# Mutating a nanobody against a DUF952 domain-containing protein

Our target was a DUF952 domain-containing protein, possibly a single domain of it: MSIILHIARRQDWEASVPYGYYEPDSLDTDGFIHCSTIGQTVDIANQFYANQQDLVLLCIDKYQTEAEVKYEVPACAGDEWAGSLFPRIYGPLNLSAVVLVVEFVPGEDGMFKLPAEIGWLIASLN

The starting nanobody was this: QVQLQESGGGLVQAGSSLRLACAATGSFLSIFNVGWYRQAPGKQRGMVAIILNGGGTIYADSVKGRFTISRDNAKNTVYLQMNSLKPEDTATYYCHALITVPEGGRAVLRFYWGQGTQVTVSS

Predicted complex (target, then binder):
């Protein structure tokens, strides 16, 4: 699967458009951009982003990124995520690698589910 | 201000072809996720085709092999070529795009819908 996902604040994505690169604070604090697989994203959103509004989901072709993508175990995750490999982008994200951007809003119960657009994208790759 | 304007709809017989166009006009910084959606009376709006950033395409199963989405970036226009039309293709067709516009000295992300163009396919 060439697609990895990133949960971004709308304003951070908006700020990246004039420059052509997305550079979130995690590049400074952690050294990479936190991504997830399609199978991981909803659980990550519900655990760490519950009830948050103004999010977008960046759908990234990892083979078009200029920066290196590595799959690594999160250092500060609890037992729930121990041993799970997460994609990480080690540098600024060129916007040309972003193939689709969707609204990522919680339902009435404050919980996320996978947007329909992601299902369509997955189906088109098969 | 940005507008999406659809054109090319009409009344045709089954088996005919139509070409829809969606033109983006106005001041904008970028256009992402351009697609065509359709809505028949009494039904929910459904995806027909999306052209991705980078040129990949997504189609609903019901239109694969009959419809082709394409883009002319020089004209900021997206096309939907609809071949072998069937009565079940009858719907209002809407263009949808994710567009970044300048507002108040900032880039602002907005989702835009066109006003729609009617396609009617008679048997």
């Amino acid at each position: 699967m060439s697609i990895i996902l990133h949960i971004a604040r709308r304003q951070d994505w908006e700020a990246s458009v004039p420059y052509g690169y997305y550079e979130p604070d995690s590049l400074d604090t952690d050294g990479f951009i936190h991504c997830s697989t399609i199978g991981q994203t909803v659980d990550i959103a519900n655990q760490f982003y519950a009830n948050q509004q103004d999010l977008v989901l960046l759908c990234i072709d990892k083979y078009q990124t200029e920066a290196e993508v590595k799959y690594e175990v999160p250092a500060c995750a609890g037992d729930e995520w121990a041993g799970s490999l997460f994609p990480r982008i080690y540098g600024p994200l060129n916007l040309s690698a972003v193939v689709l951007v969707v609204e990522f809003v919680p339902g009435e119960d404050g919980m996320f589910k996978l947007p329909a657009e992601i299902g369509w994208l997955i189906a088109s790759l098969n | 201000q940005v507008q999406l304007q659809e054109s090319g709809g009409g009344l045709v017989q089954a088996g005919s072809s139509l070409r829809l166009a969606c033109a983006a006009t106005g001041s904008f910084l970028s256009i992402f996720n351009v697609g065509w959606y359709r809505q028949a009376p009494g039904k929910q709006r459904g995806m027909v085709a999306i052209i991705l950033n980078g040129g990949g395409t997504i189609y609903a199963d019901s239109v694969k092999g009959r419809f082709t989405i394409s883009r002319d970036n020089a004209k900021n226009t997206v096309y939907l070529q609809m071949n072998s039309l069937k009565p079940e293709d009858t719907a209002t067709y809407y263009c949808h795009a994710l567009i970044t516009v300048p507002e108040g000295g900032r880039a602002v992300l907005r989702f835009y819908w066109g006003q729609g163009t009617q396609v009617t396919v008679s048997s």

Let's look at the site, numbering each chain sequentially. The nanobody's CDR1 and CDR2 met a hydrophobic stretch of the target, Val98 to Val101. CDR3 lay along the target's helical residues from Arg10 to Pro18, while framework and CDR2 side chains covered target Trp120. All structures and outcomes here were computed rather than measured, and real binding may differ. Each round mutated the best design so far, the reference.

Round 1. We began with p.Asn33Asp and p.Ala107Met. In CDR1, Asn33 touched target Leu100 and hydrogen-bonded to the Val101 backbone; in CDR3, Ala107 touched target Pro18. Predicted binding was greatly reduced, and the nanobody could not be placed reliably. Aspartate lacks asparagine's side-chain hydrogen-bond donor, a possible cause, though methionine may have contributed.

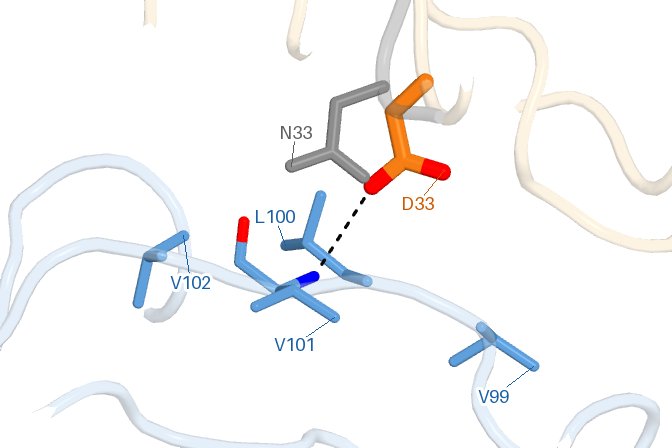
Here is p.Asn33Asp, old side chain gray and new orange, with target Val99 to Val102 in blue. These views use one predicted model apiece and draw its polar contacts as dashes; only those that persist from model to model count as bonds in the text.

Round 2. The mutation p.Leu109Tyr replaced a CDR3 leucine that lay against target Arg10, Trp13 and Glu14, its backbone hydrogen-bonded to Glu14. This design was predicted to bind far better and became the reference. Tyrosine contacted target Trp13, Glu14, Val17 and Leu95, and the pose shifted, with nanobody Tyr37 leaving target Trp120 to hydrogen-bond with Glu117. The gain may have come from the broad ring, the new seating, or both.

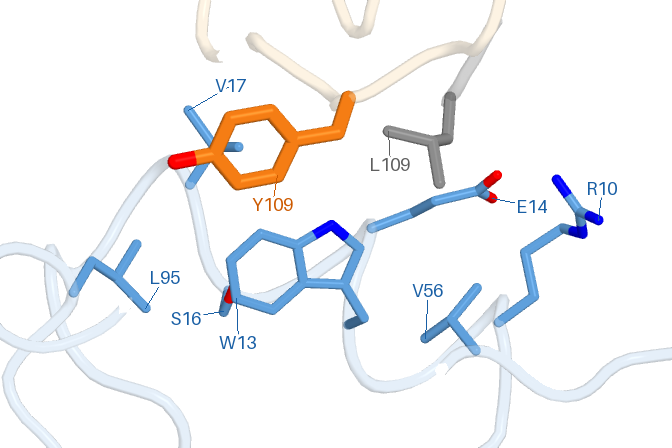
We see p.Leu109Tyr among target Arg10, Trp13, Glu14, Val17 and Leu95.

Round 3. In CDR2, p.Leu52Tyr changed a residue resting against target Leu100 and Leu121. The modelled interaction got much weaker, with no dependable pose. The space between those leucines probably suited a smaller, aliphatic side chain.

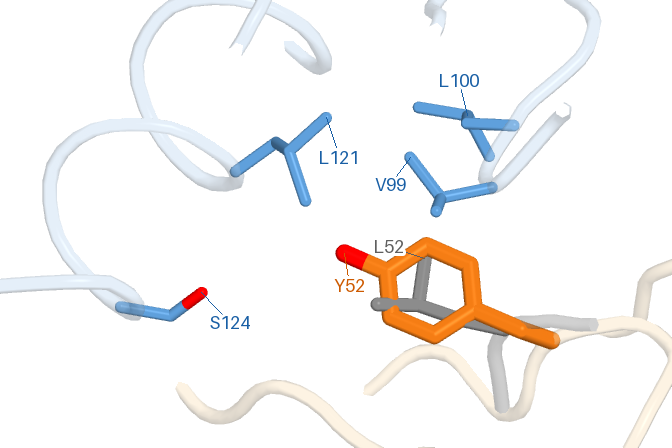
This is p.Leu52Tyr near target Leu100 and Leu121.

Round 4. Next came p.Asn33Leu with p.Ala107Phe. Asn33 still bonded to the target's Val101 backbone, while Ala107 only grazed target Glu14, Val17 and Pro18. The modelled interface deteriorated sharply. Leucine touched target Leu100 and Val101 without the hydrogen bond, and phenylalanine made little contact, suggesting that added hydrophobic bulk did not repay the lost bond.

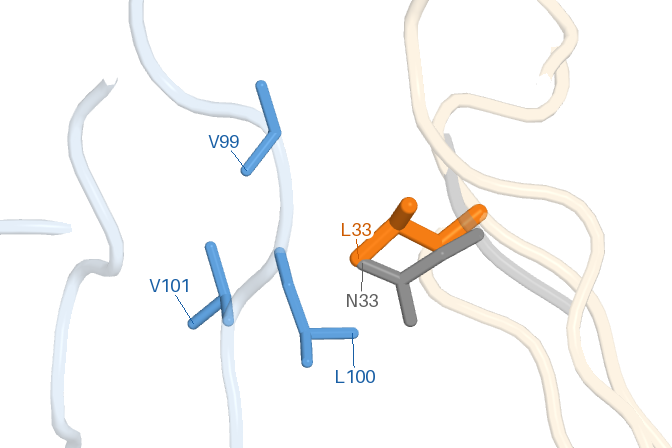
Target Val99, Leu100 and Val101 accompany p.Asn33Leu.

Round 5. With p.Tyr59Glu, a CDR2 tyrosine that merely brushed target Trp120 became acidic. The variant was predicted to bind worse. Glutamate brushed the same residue, and nanobody Phe32 gained contact with target Val101, so the contacts did not explain the decline.

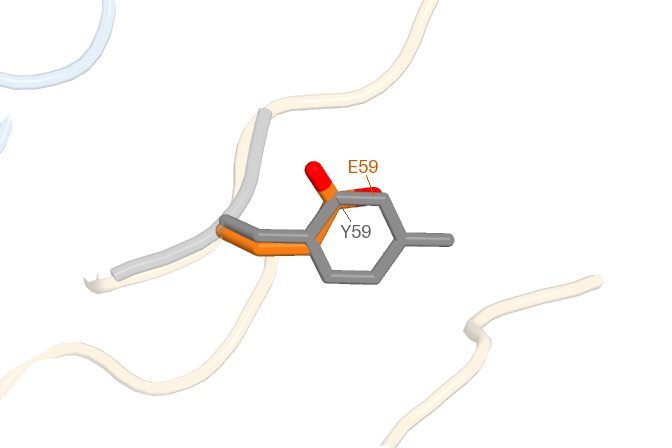
This view shows p.Tyr59Glu, with no target residue near enough to draw.

Round 6. Here p.Phe32Trp was paired with p.Asn53Ile. Phe32 leaned on target Trp13 and Val98, and Asn53 hydrogen-bonded to the target backbone at Val98 and Val99. Together they were expected to reduce affinity greatly, and no reliable arrangement emerged. Crowding by the larger ring or loss of the amide could have been responsible.

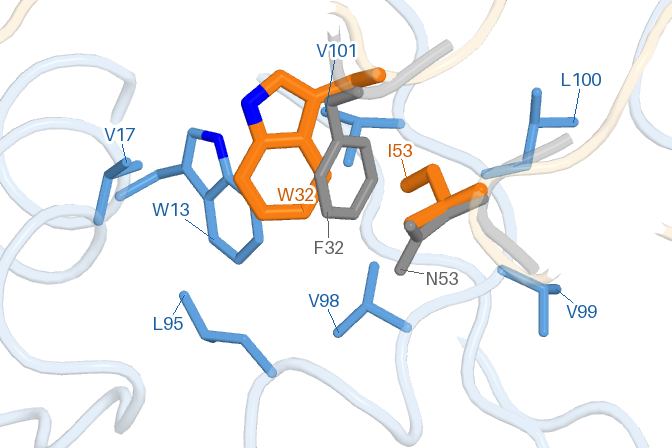
Both p.Asn53Ile and p.Phe32Trp appear with target Trp13 and Val98 to Val101.

Round 7. The mutation p.Tyr59Ile returned to the tyrosine at the fringe of target Trp120. Predicted binding was much reduced, leaving the pose uncertain. Since both replacements fared poorly, this tyrosine may have supported the nanobody's own structure.

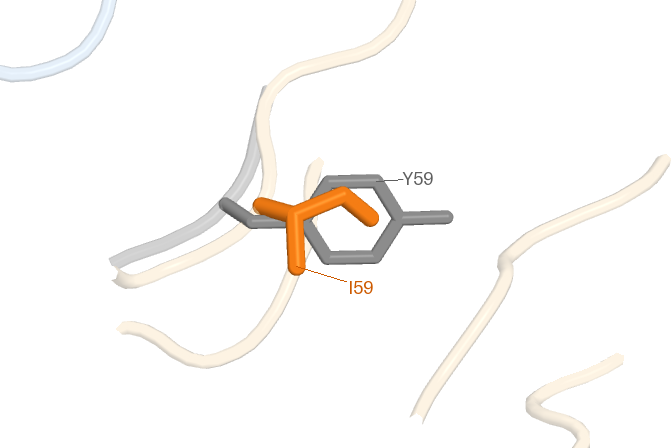
Here is p.Tyr59Ile, with no target residue within drawing distance.

Round 8. This round combined p.Asn33Gln and p.Ala107Leu. Asn33 touched target Leu100 and bonded to the Val101 backbone; Ala107 skimmed target Glu14, Val17 and Pro18. The modelled interaction got much stronger, and both mutations entered the reference. Glutamine kept the hydrogen bond and packed against target Val101, while leucine reached target Val17. A longer amide and a larger hydrophobic group could each have helped, but neither was tested alone.

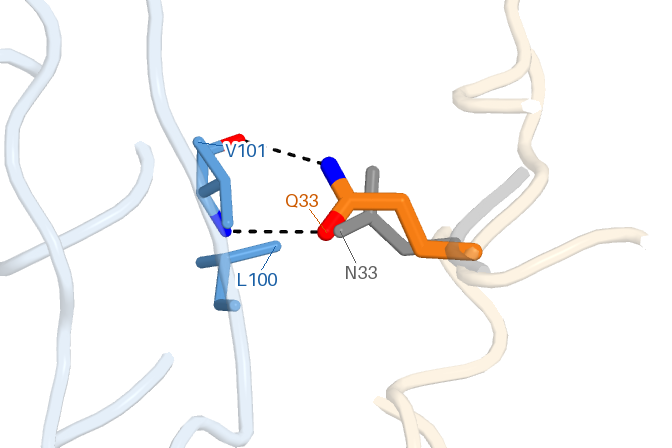
We see p.Asn33Gln beside target Leu100 and Val101.

Round 9. In CDR3, p.Tyr109Glu came with p.Arg110Val. Tyr109 covered target Trp13, Glu14, Val17 and Leu95, and Arg110 formed a salt bridge with that same Glu14. The pair was predicted to bind far worse and had no trustworthy pose. Removing a positive charge and adding a negative one near a target glutamate plausibly turned attraction into repulsion.

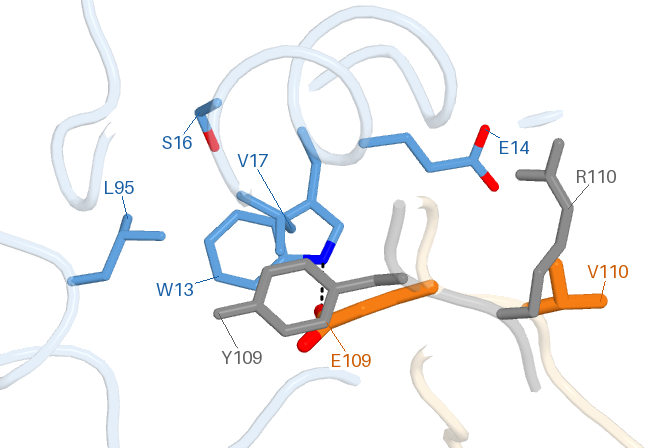
Target Trp13, Glu14, Val17 and Leu95 are drawn with p.Tyr109Glu and p.Arg110Val.

Round 10. The single mutation p.Phe111Ser removed a CDR3 ring lying on target Val101 and Glu103. The modelled interface deteriorated severely, and placement became unreliable. Serine was probably too small and polar to cover that strand.

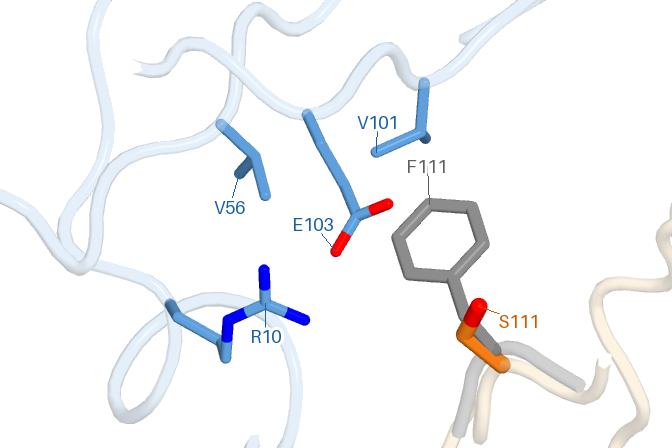
This is p.Phe111Ser, overlaid on the reference pose, near target Val101 and Glu103.

Round 11. Then p.Gln33Ile and p.Tyr109Trp changed the amide bonded to target Val101 and the ring against target Trp13, Glu14, Val17 and Leu95. Predicted binding was greatly reduced, without a settled pose. Isoleucine's side chain cannot hydrogen-bond, and tryptophan may have been too bulky; their effects could not be separated.

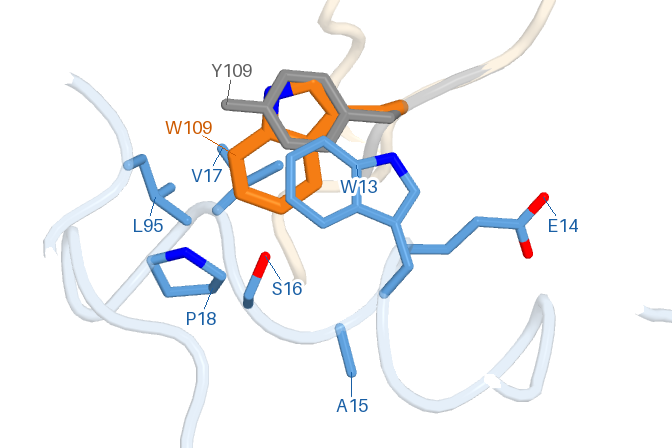
Superimposed on the reference pose, p.Tyr109Trp appears with target Trp13 to Pro18 and Leu95.

Round 12. Here p.Val108Thr accompanied p.Tyr109Glu. Val108 scarcely reached target Glu14 and Val17, whereas Tyr109 sat against both, plus Trp13 and Leu95. The modelled interaction got far weaker, with no convincing placement. Nanobody Arg110 was retained this time, which strengthened the suspicion that glutamate at 109 was unfavorable in itself.

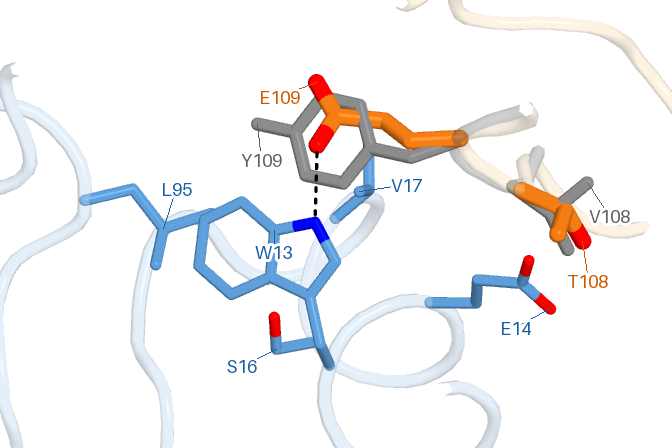
We see p.Tyr109Glu and p.Val108Thr near target Trp13, Glu14 and Val17.

Round 13. The mutations p.Thr100Leu and p.Val108Arg altered two peripheral CDR3 residues, both grazing target Val17 and the latter also Glu14. Predicted binding was essentially unchanged, so the reference stayed. Leucine now packed against target Val17, and nanobody Arg108 and Arg110 against target Glu14. Perhaps these contacts were too exposed to add much.

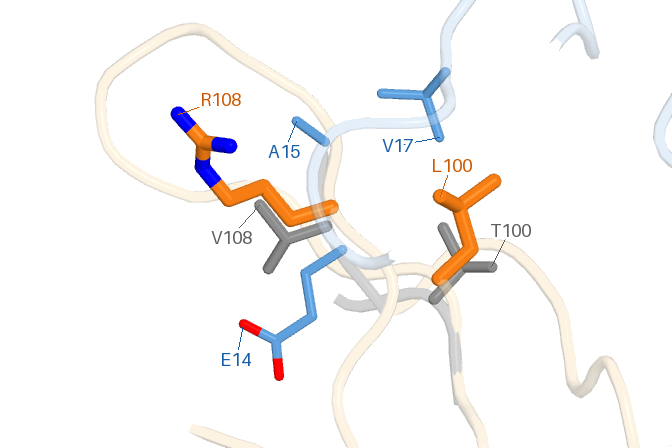
Target Glu14, Ala15 and Val17 accompany p.Val108Arg and p.Thr100Leu.

Round 14. Next were p.Gln33Lys and p.Leu98Val. Gln33 bonded to the target's Val101 backbone, and Leu98 in CDR3 touched target Trp13 and Val101. These changes were expected to reduce affinity sharply, and the pose was unresolved. Burying a charge or shortening a hydrophobic side chain could each account for that.

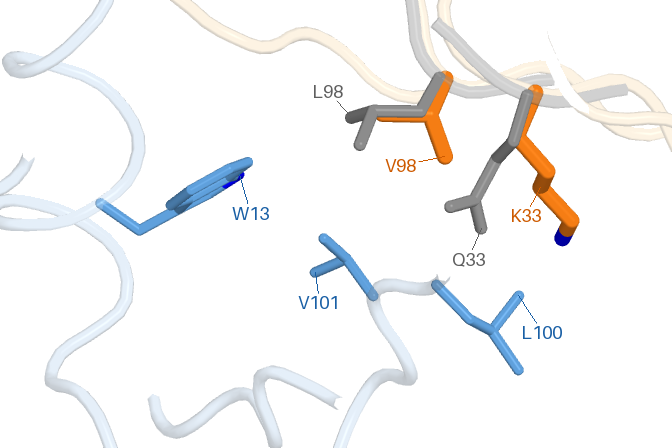
Laid onto the reference pose, p.Gln33Lys and p.Leu98Val appear with target Trp13, Leu100 and Val101.

Round 15. We then had p.Phe32Met with p.Leu52Val. Phe32 contacted target Trp13, Val98 and Val101, while Leu52 bridged target Leu100 and Leu121. The design was predicted to bind much worse. Methionine found no consistent contact, valine hardly reached the target, and nanobody Asn53 lost its hydrogen bonds to the target backbone. Despite new contacts around target Trp120, poorer packing seemed to have loosened the central grip.

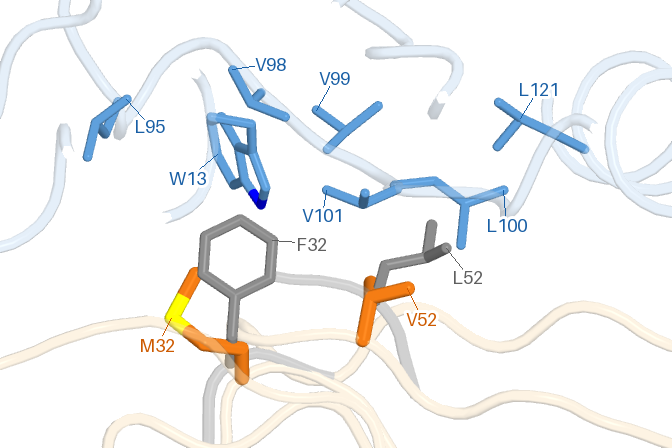
Here are p.Phe32Met and p.Leu52Val with target Trp13, Val98 to Val101 and Leu121.

Round 16. On its own, p.Gln33Leu replaced the amide bonded to the target's Val101 backbone. The modelled interface deteriorated greatly, and no pose could be trusted. This was the clearest suggestion that position 33 needed its hydrogen bond.

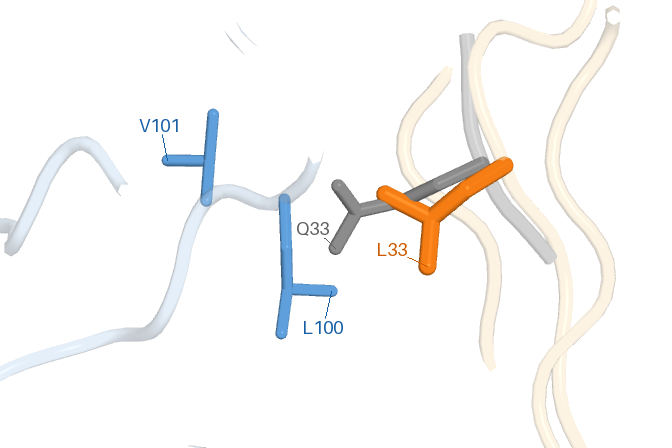
This overlay on the reference pose shows p.Gln33Leu beside target Leu100 and Val101.

Round 17. In CDR2, p.Ile58Leu moved the branch point of a side chain touching target Leu121. Predicted binding was reduced. Leucine contacted both target Trp120 and Leu121, but nanobody Leu52 lost its hold on Leu121, so the new shape may have disturbed neighboring packing.

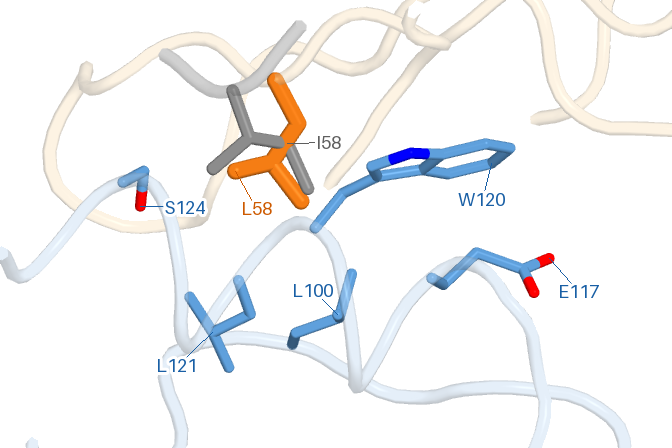
We see p.Ile58Leu near target Leu100, Trp120 and Leu121.

Round 18. The reversion p.Tyr109Leu removed the ring contacting target Trp13, Glu14, Val17 and Leu95. Predicted binding was about the same, and the reference kept tyrosine. Leucine still touched target Trp13 and Val17. Tyrosine's earlier advantage apparently depended on context, perhaps fading once nanobody Gln33 and Leu107 were present.

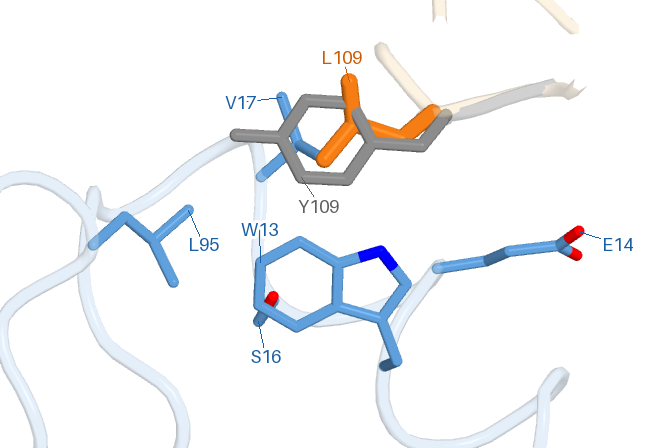
Target Trp13, Glu14, Val17 and Leu95 are shown with p.Tyr109Leu.

The best design was therefore that of round 8, carrying p.Asn33Gln, p.Ala107Leu and p.Leu109Tyr. It had a confidently modelled interface and was predicted to bind far better than the start.

Its sequence was this: QVQLQESGGGLVQAGSSLRLACAATGSFLSIFQVGWYRQAPGKQRGMVAIILNGGGTIYADSVKGRFTISRDNAKNTVYLQMNSLKPEDTATYYCHALITVPEGGRLVYRFYWGQGTQVTVSS

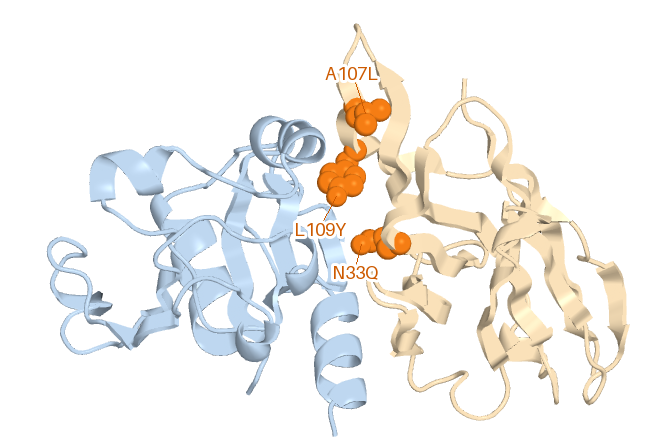
The whole complex shows the target in pale blue, the nanobody in pale orange and its mutated side chains as orange spheres.

So what did this target want? The predictions favored neutral amides at nanobody positions 33 and 53, hydrogen-bonded to the target backbone at Val101 and Val98. Around them they favored closely fitted hydrophobic side chains: phenylalanines at 32 and 111, leucines at 52 and 98, and isoleucine at 58, though several were changed only in pairs. Along the helix bearing target Trp13, Glu14 and Val17, the favored designs had leucine at 107, tyrosine or leucine at 109, and arginine at 110. The predictions argued against losing the amide at 33, resizing 52, replacing Tyr59, shrinking 111, or putting an acid at 109 beside target Glu14.